# Shaping a minibinder against ImmA

The starting design is a 65-residue minibinder that lays its first helix across a sheet and the adjoining loops of its target. That target is ImmA, a zinc-dependent M78 peptidase from Paenibacillus, or possibly one domain of it.

Target sequence: MQTIVDKLIRKYRTFCPFQIAKGLGIKIIFEDLGESTKGIFYTKFRQKYIVINNQLSHEWQRLICAHELGHNILHAGTNRFFIDDHTFLISGKYERQANIFAVMLLTSIGTIEQGESISSYFSRIEVPKEMVIYYKGAFN

Starting binder: SEREEIAFRFLRRLAALIREQSKALGEPFRIFIRPIPLPDGTDEHIIRFATKSGREPVFELSDNQ

Folding the sequences together gives this model.
């Protein structure tokens, strides 16, 4: 997984999931998806779309974009809708893999400092603290 | 493009439906996609809604309209 993330960063010269999505030909759409749905990955006419809930904070929108990129790269060939409330952050093998991918991508901007908690690091680089359980693959 | 507009229209309809169902159900729900192959080599997608409680109102929406 880390090798795949590193290749993307090198190819597009960025860790920004929005720029990577653009480079992959994926169209990003912001829509109000209510209070329970954070994002949708959708393919039609061989064109890929990421819909991001416009009610989310910027840091969550960035994470969701990275999460949906994870599905595009790791779980190619399927549309994946998900209903995500706070209790489903670790549900399912495919969702866990997409979360690990997203955190790997977004934490590639830097390194944790000596004595810094993972939570403090995530706050400093604007990654939602709820995602700390996916740092370093969570399971090594 | 016309295909892009079709996709955007569907996604806006889907977003509106998600908001309506979120209010009506009062609980989180899951959305499932089932692809159905079409003769022209593309897929129609059937979207179903399910609640976490398992008491799902089976509501289907096709992206081939």
């Amino acid at each position: 997984m880390q090798t795949i993330v590193d290749k993307l960063i090198r190819k597009y010269r960025t860790f920004c999931p929005f720029q990577i999505a653009k480079g992959l030909g994926i169209k990003i759409i912001f829509e109000d998806l209510g209070e329970s749905t954070k994002g949708i990955f959708y393919t039609k006419f061989r064109q890929k779309y990421i819909v991001i809930n416009n009610q989310l904070s910027h840091e969550w929108q960035r994470l969701i974009c990275a999460h949906e990129l994870g599905h595009n790269i790791l779980h190619a060939g399927t549309n994946r809708f998900f209903i995500d409330d706070h209790t489903f952050l670790i549900s399912g093998k495919y969702e866990r893999q997409a979360n690990i991918f997203a955190v790997m991508l977004l934490t590639s901007i830097g390194t944790i400092e000596q004595g810094e908690s993972i939570s403090s690091y995530f706050s400093r680089i604007e990654v939602p603290k709820e995602m700390v359980i996916y740092y370093k693959g969570a399971f090594n | 493009s016309e295909r892009e507009e079709i996709a955007f229209r569907f996604l806006r309809r889907l977003a509106a439906l998600i908001r309506e169902q979120s209010k009506a159900l009062g609980e989180p729900f899951r959305i499932f996609i089932r692809p159905i192959p079409l003769p022209d080599g593309t897929d129609e997608h059937i979207i179903r809604f399910a609640t976490k409680s398992g008491r799902e109102p089976v509501f289907e929406l096709s992206d081939n309209q």

Every structure and binding outcome here is computed, and none is measured.

Target residues are labelled as such, and all others belong to the binder. Along the helix, R3 and I6 rest against target F45, and E4 forms a salt bridge with target K27. A7, F8, F10, L11 and L14 cover a largely hydrophobic patch made of target I29, I40, Y42, Y49 and V51. I18 and R19 meet target L33, and R19 hydrogen-bonds to the backbone of target D32. Outside the helix, D43 and D63 engage target K44.

Each trial makes its replacements in the template, the best design so far.

## Trial 1

Is the binder predicted to be improved by F29P and R55Q?

Result: It appears not; little changes. F29, in the first strand, only grazes target T37, and proline makes no lasting contact. Loop position 55 stays off the target with either side chain. The binder shifts, bringing A15 against target E31 and P28 against target S36, for no net benefit. The template is unchanged.

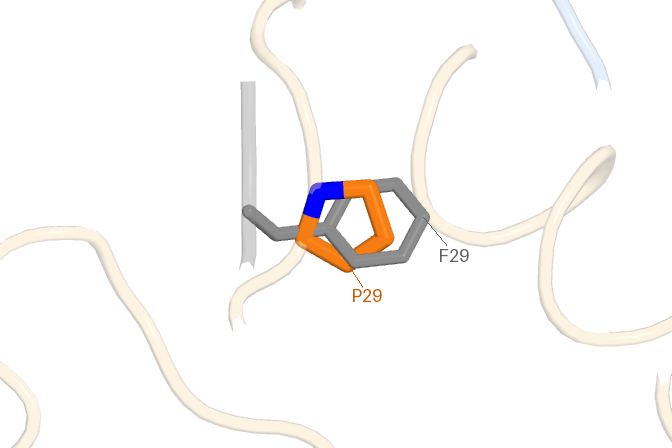
F29P, with the old binder laid onto the new pose and no target residue near enough to draw; close-ups show old side chains in gray, new ones in orange and target residues in blue. Here and below, any dashes link polar atoms that lie close in one sampled model; only those that persist from model to model count as bonds in the text.

## Trial 2

True or false: a variant with L11M and I33D is predicted to outperform the template in binding.

Result: True. In the helix, L11 touches target Y42, Y49 and V51, while the longer, flexible methionine trades target V51 for I29. In the first strand, I33 only brushes the target, whereas aspartate hydrogen-bonds to target Y42 and touches target F81. D63 loses its own bond to that tyrosine. Either replacement could explain the gain, and both enter the template.

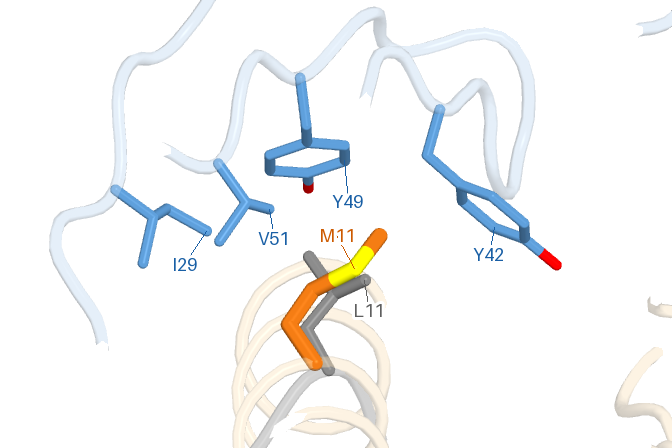
L11M with target I29, Y42, Y49 and V51.

## Trial 3

Are I18M and D63F together expected to help or harm binding?

Result: They harm it greatly, and the variant cannot be placed reliably on the target. In the template, helix residue I18 lies against target L33, and loop residue D63 pairs with target K44. Phenylalanine cannot form that salt bridge, and methionine may fit less snugly than branched isoleucine. Neither is tested alone, and both are dropped.

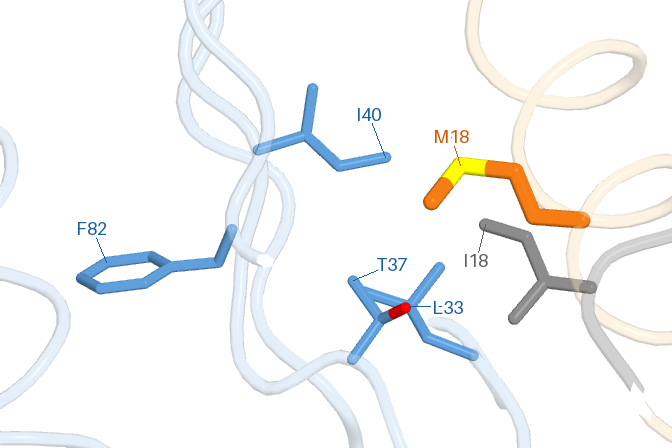
I18M with target L33, T37, I40 and F82.

## Trial 4

Does R34L improve the binder's predicted binding?

Result: It appears not; binding becomes much worse. Neither side chain holds a lasting contact from this first-strand position, yet the binder moves, so the contacts do not explain the loss. Target D84 and D85 lie nearby, and arginine's positive charge may suit that acidic neighbourhood. R34 stays.

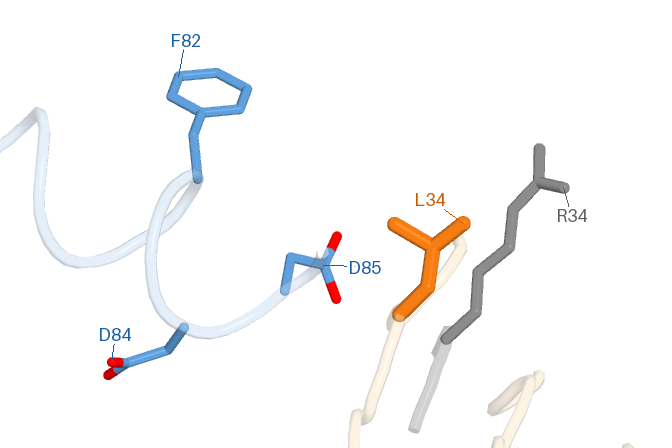
R34L with target F82, D84 and D85.

## Trial 5

True or false: the variant carrying A7W and F32L would outperform the template in modelled binding.

Result: False, it would fall far short, with no dependable placement. A7 sits on the helix against target K44 and Y49, where tryptophan may be too bulky. F32, in the first strand, meets target F88, and leucine gives up that pairing of aromatic rings. Either could be responsible, and neither is kept.

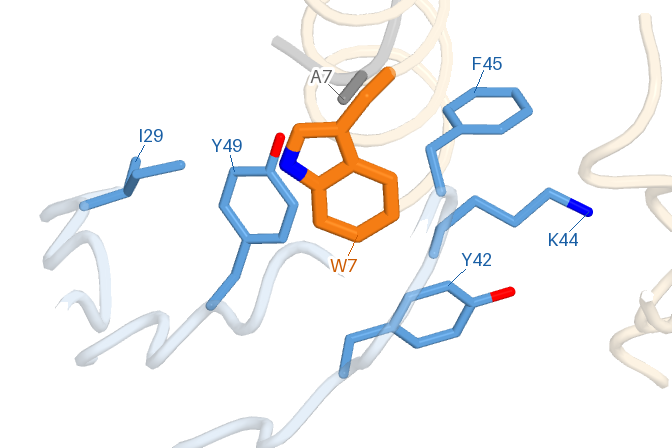
A7W with target I29, Y42, K44, F45 and Y49.

## Trial 6

Do I6R and R48Q help or harm predicted binding?

Result: They harm it. Arginine at helix position 6 still touches target F45, and position 48, in the second strand, stays off the target. A7 and D63 also reach target F45, but F8 leaves target Y49 and R19 leaves target L33. A hydrophobic side chain may suit the phenylalanine ring better, although R48Q could contribute to the loss. The template stands.

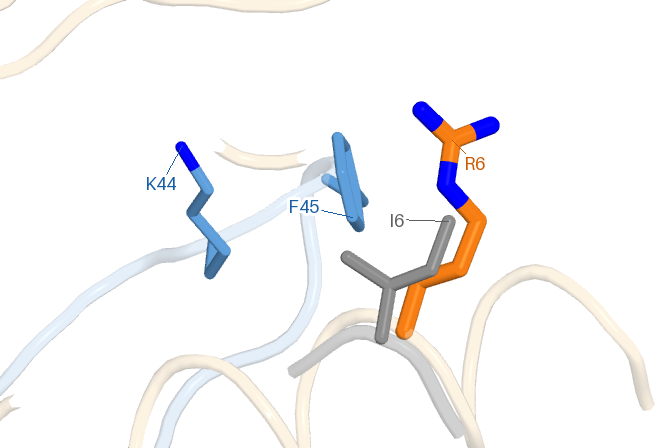
I6R with target K44 and F45.

## Trial 7

Is the binder improved, in the prediction, by D33I?

Result: It appears so. Restoring isoleucine gives up the hydrogen bond to target Y42 and the contact with target F81, but keeps contact with the tyrosine. Isoleucine favors strands and avoids the cost of stripping water from a charge, which may outweigh the lost bond.

This variant becomes the template. It differs from the start only by L11M, so methionine accounts for the predicted gain in trial 2.

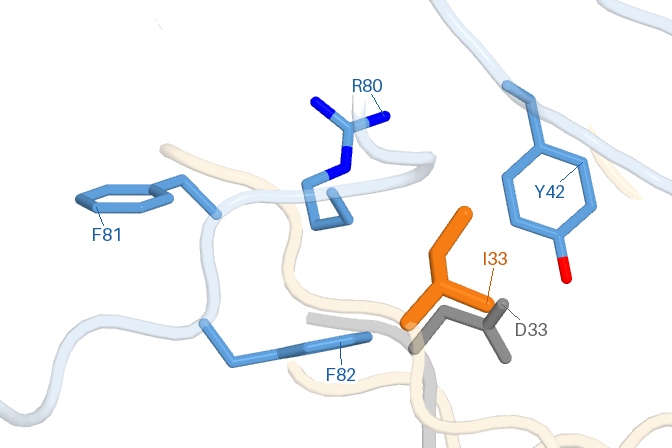
D33I with target Y42, R80, F81 and F82.

## Trial 8

True or false: the E27D variant is expected to bind better than the template.

Result: False, it does far worse. Loop residue E27 just skims target S36, and the shorter aspartate loses even that. Nearby, S22 loses its hydrogen bond to the backbone of target E35, and F29 leaves target S36. New bonds from H45 and D63 do not compensate. Since the charge is the same, a change in the loop's shape is a plausible cause. E27 stays.

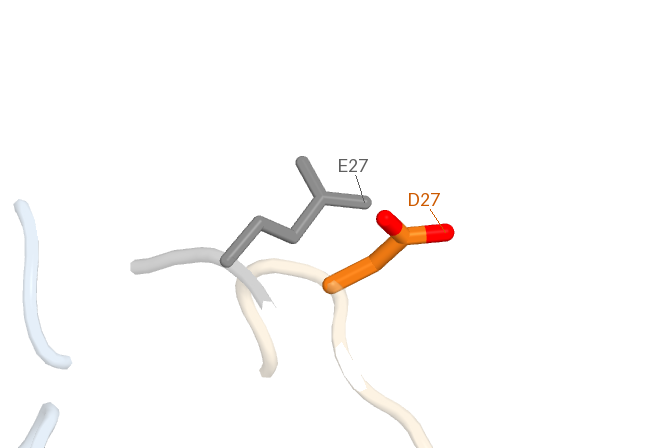
E27D, with no target residue near enough to draw.

## Trial 9

Does the pair I18R and R48A help or harm modelled binding?

Result: It does severe harm, leaving no credible bound arrangement. I18R puts a charge where isoleucine meets hydrophobic target L33, while R48A trims a side chain with no lasting target contact. Position 18 is the likelier cause, as in trial 3, but neither trial isolates it. Both replacements are discarded.

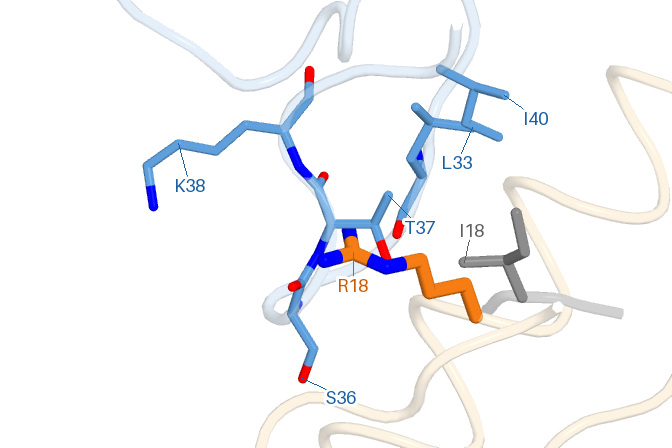
I18R, laid onto the earlier design's pose, with target L33, S36, T37, K38 and I40.

## Trial 10

Is R30Y predicted to improve the binder?

Result: It appears not; binding worsens sharply and the binder finds no reliable position. R30, in the first strand, makes only glancing contact with target I83, too little to explain the loss. Its charge or its hydrogen-bonding tip may matter in a way the contacts do not show. The template keeps R30.

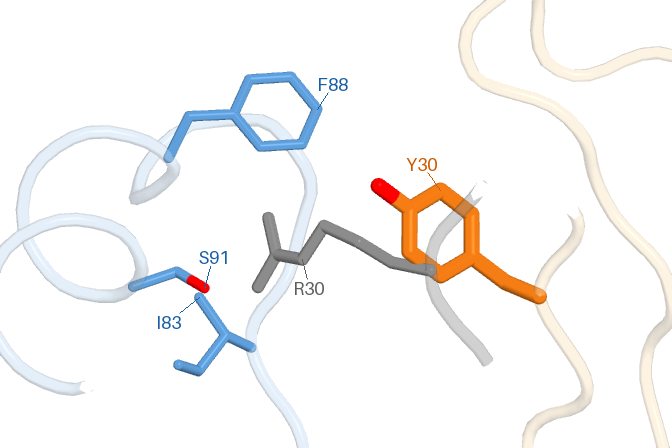
R30Y, laid onto the earlier design's pose, with target I83, F88 and S91.

## Trial 11

True or false: with R3T and R34A, the binder would beat the template in computed binding.

Result: False, it would do far worse, and its placement is uncertain. R3 lies against target F45, and in this template R34 lies against target F82. Arginine can stack on aromatic rings, which short threonine and alanine cannot match. Both may matter, though trial 4 already shows that position 34 is sensitive. Neither replacement is kept.

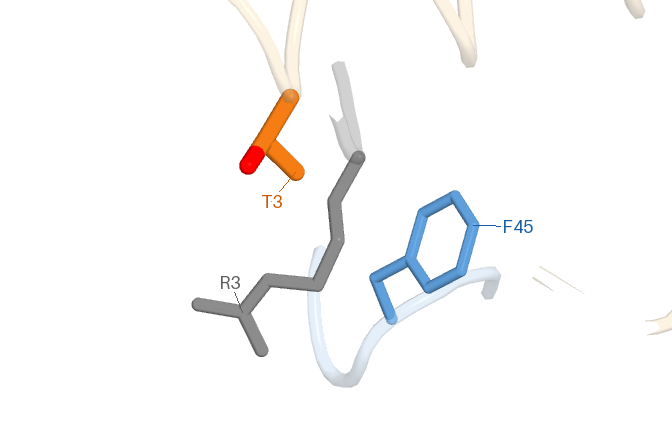
R3T with target F45.

## Trial 12

Are R3M and R30E predicted to help or harm binding?

Result: They harm it badly, and no trustworthy complex emerges. Methionine keeps a long side chain at position 3, where arginine meets target F45, but removes the charge. Glutamate reverses the charge at position 30, near target I83. This trial cannot separate the effects, and the template is unchanged.

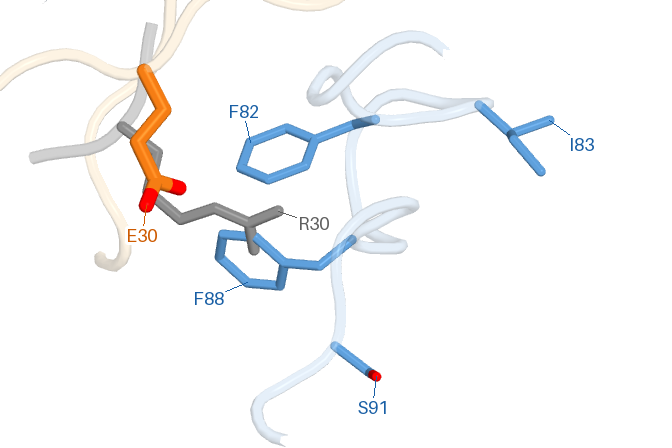
R30E with target F82, I83, F88 and S91.

## Trial 13

Do E4Q and A7I improve the binder's expected binding?

Result: It appears not; binding is far worse. Neutral glutamine loses the salt bridge that E4 makes with target K27. Isoleucine keeps alanine's contacts with target K44 and Y49 and adds target Y42 and F45. However, F8 and M11 lose target Y49, and F10 loses target K44. The larger side chain may prop the helix away from the sheet, though the missing salt bridge could matter as much. Both are dropped.

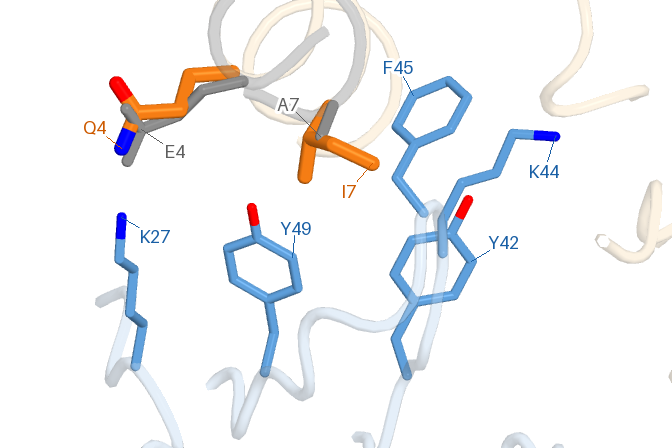
A7I and E4Q with target K27, Y42, K44, F45 and Y49.

## Trial 14

True or false: the A15P and P28Y variant is predicted to outperform the template.

Result: False, it underperforms by a wide margin and has no convincing placement. A15 sits within the helix against target E31, and proline there would break a backbone hydrogen bond and probably kink the helix. P28Y removes a rigid loop residue that lightly brushes target S36. Either could distort the binder, and neither is adopted.

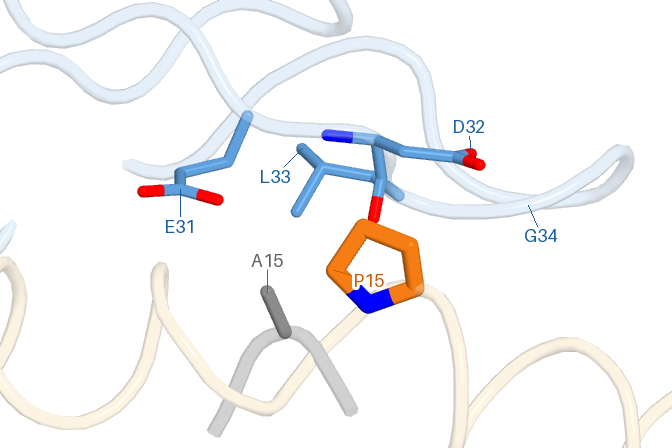
A15P, laid onto the earlier design's pose, with target E31, D32, L33 and G34.

## Trial 15

In the prediction, do M11F and S22E help or harm binding?

Result: They harm it. Phenylalanine keeps methionine's contacts with target I29, Y42 and Y49 and adds target V51. Glutamate, late in the helix, keeps serine's hydrogen bonds to target E35 and S36 and adds contacts along that loop. Yet the binder shifts, A7 leaving target K44 and F8 leaving target Y49. The rigid ring may crowd its neighbours, or the new acid may repel target E35. The template stands.

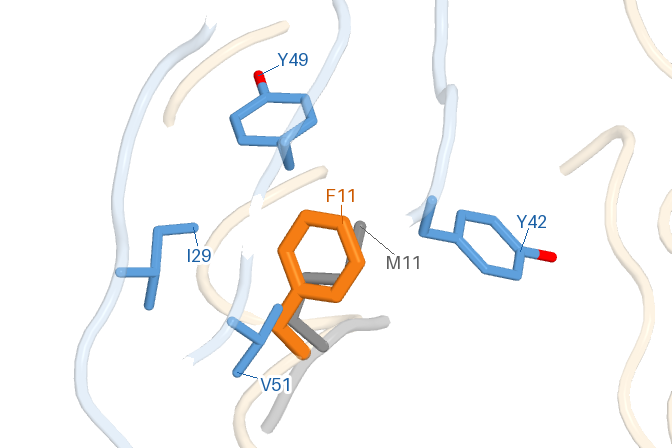
M11F with target I29, Y42, Y49 and V51.

## Trial 16

Is the binder expected to be improved by R30E alone?

Result: It appears not; binding worsens greatly, with no reliable placement. R30E is therefore enough to produce the loss seen in trial 12, leaving the effect of R3M unknown. Arginine's faint contact with target I83 explains little, but the losses with both tyrosine and glutamate suggest that its positive charge matters. R30 stays.

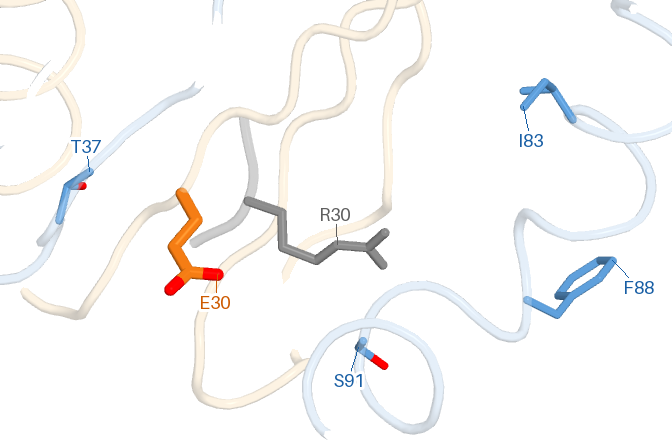
R30E with target T37, I83, F88 and S91.

## Trial 17

True or false: F8V with S22D would give better modelled binding than the template.

Result: False, it would be worse. F8 covers target I29 and Y49, whereas the smaller valine scarcely reaches target I29. Aspartate keeps serine's hydrogen bonds but, as in trial 15, puts an acid beside target E35. The binder shifts, and D43 loses its salt bridge with target K44. Lost hydrophobic cover and charge repulsion are both plausible causes. Neither replacement is kept.

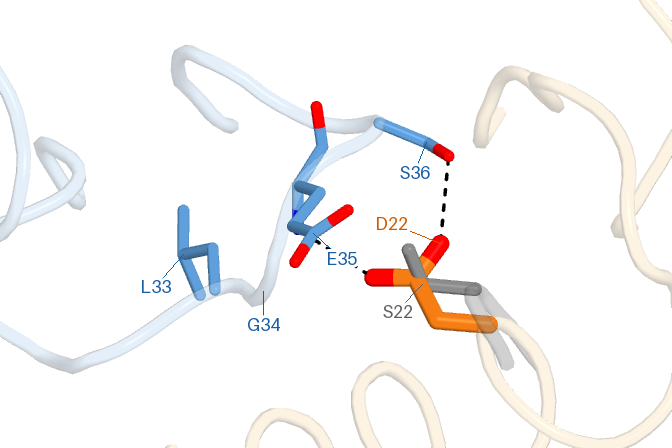
S22D with target L33, G34, E35 and S36.

## Trial 18

Are F29L and R30M expected to help or harm binding?

Result: They harm it greatly. F29 rests against target S36, while leucine only grazes target T37. Methionine exchanges arginine's light touch on target I83 for equally light ones on target F88 and L89. The binder moves, breaking the bonds from S22 to target E35 and from D43 to target K44. Position 29 tolerates proline in trial 1, so losing R30 is the likelier cause. The template is unchanged.

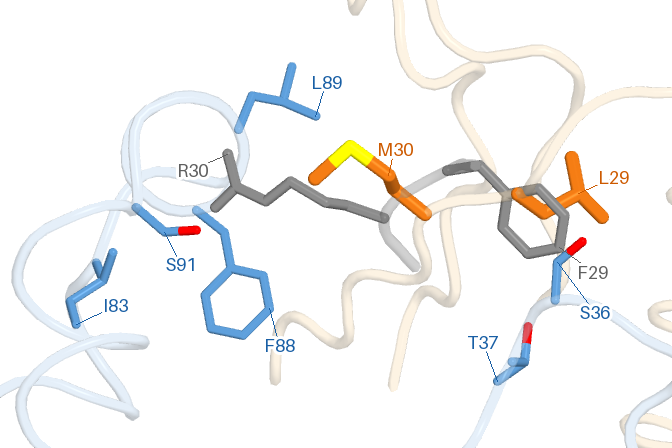
R30M and F29L with target S36, T37, I83, F88, L89 and S91.

## Trial 19

Is the binder predicted to be improved by E44D and E60R?

Result: It appears so. Positions 44 and 60, in the second and third strands, make no lasting target contact before or after, so the contacts offer no explanation. E44D shortens an acid and E60R reverses a charge, which might steady the binder's fold or improve long-range electrostatics. Neither can be credited alone, and both enter the template.

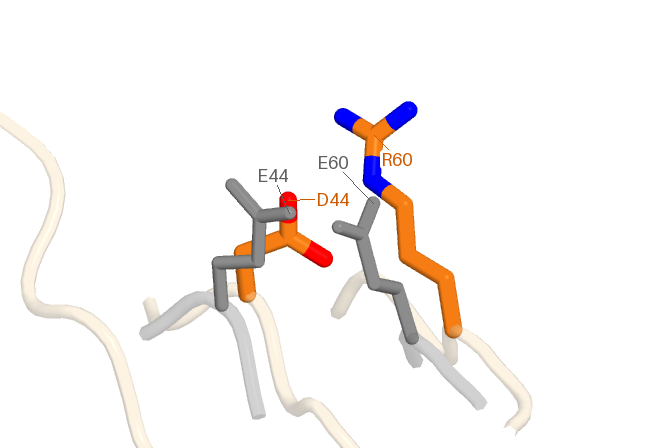
E44D and E60R, with no target residue near enough to draw.

## What the target wants

The best design comes from trial 19 and carries L11M, E44D and E60R. Its predicted binding is far better than that of the start, and its interface is modelled with confidence.

Final binder: SEREEIAFRFMRRLAALIREQSKALGEPFRIFIRPIPLPDGTDDHIIRFATKSGREPVFRLSDNQ

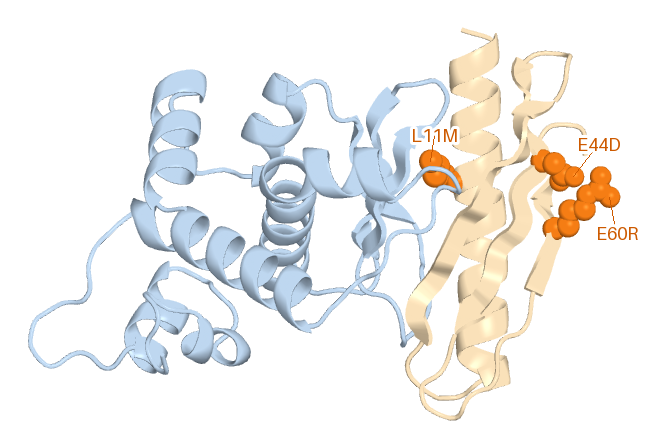
The final complex, with the target in pale blue, the binder in pale orange and the side chains that differ from the start as orange spheres.

The predictions favor a helix fitted closely to target I29, Y42, Y49 and V51. Flexible methionine at position 11 is the best-supported choice. Around it, the favored design keeps small A7 and A15, aromatic F8 and F10, R3 and I6 against target F45, and hydrophobic I18 against target L33 and I40. Most of these choices rest on paired replacements, so their individual importance is uncertain.

At the edges, acidic E4 pairs with target K27, and D43 and D63 pair with target K44. R19 and neutral S22 hydrogen-bond to the target loop running from D32 to S36. In the first strand, F32 meets target T87 and L89, and isoleucine is preferred to aspartate at position 33, beside target Y42. Single replacements also argue for keeping E27, R30 and R34, despite their sparse contacts. Away from the interface, D44 and R60 are favored as a pair.

The predictions most clearly discourage replacing the arginines at positions 30 and 34 or shortening E27. More tentatively, they discourage bulk at position 7, proline at 15, charge at 18 and acids at 22. A side chain that adds contacts is no sure gain, especially when its neighbours lose theirs.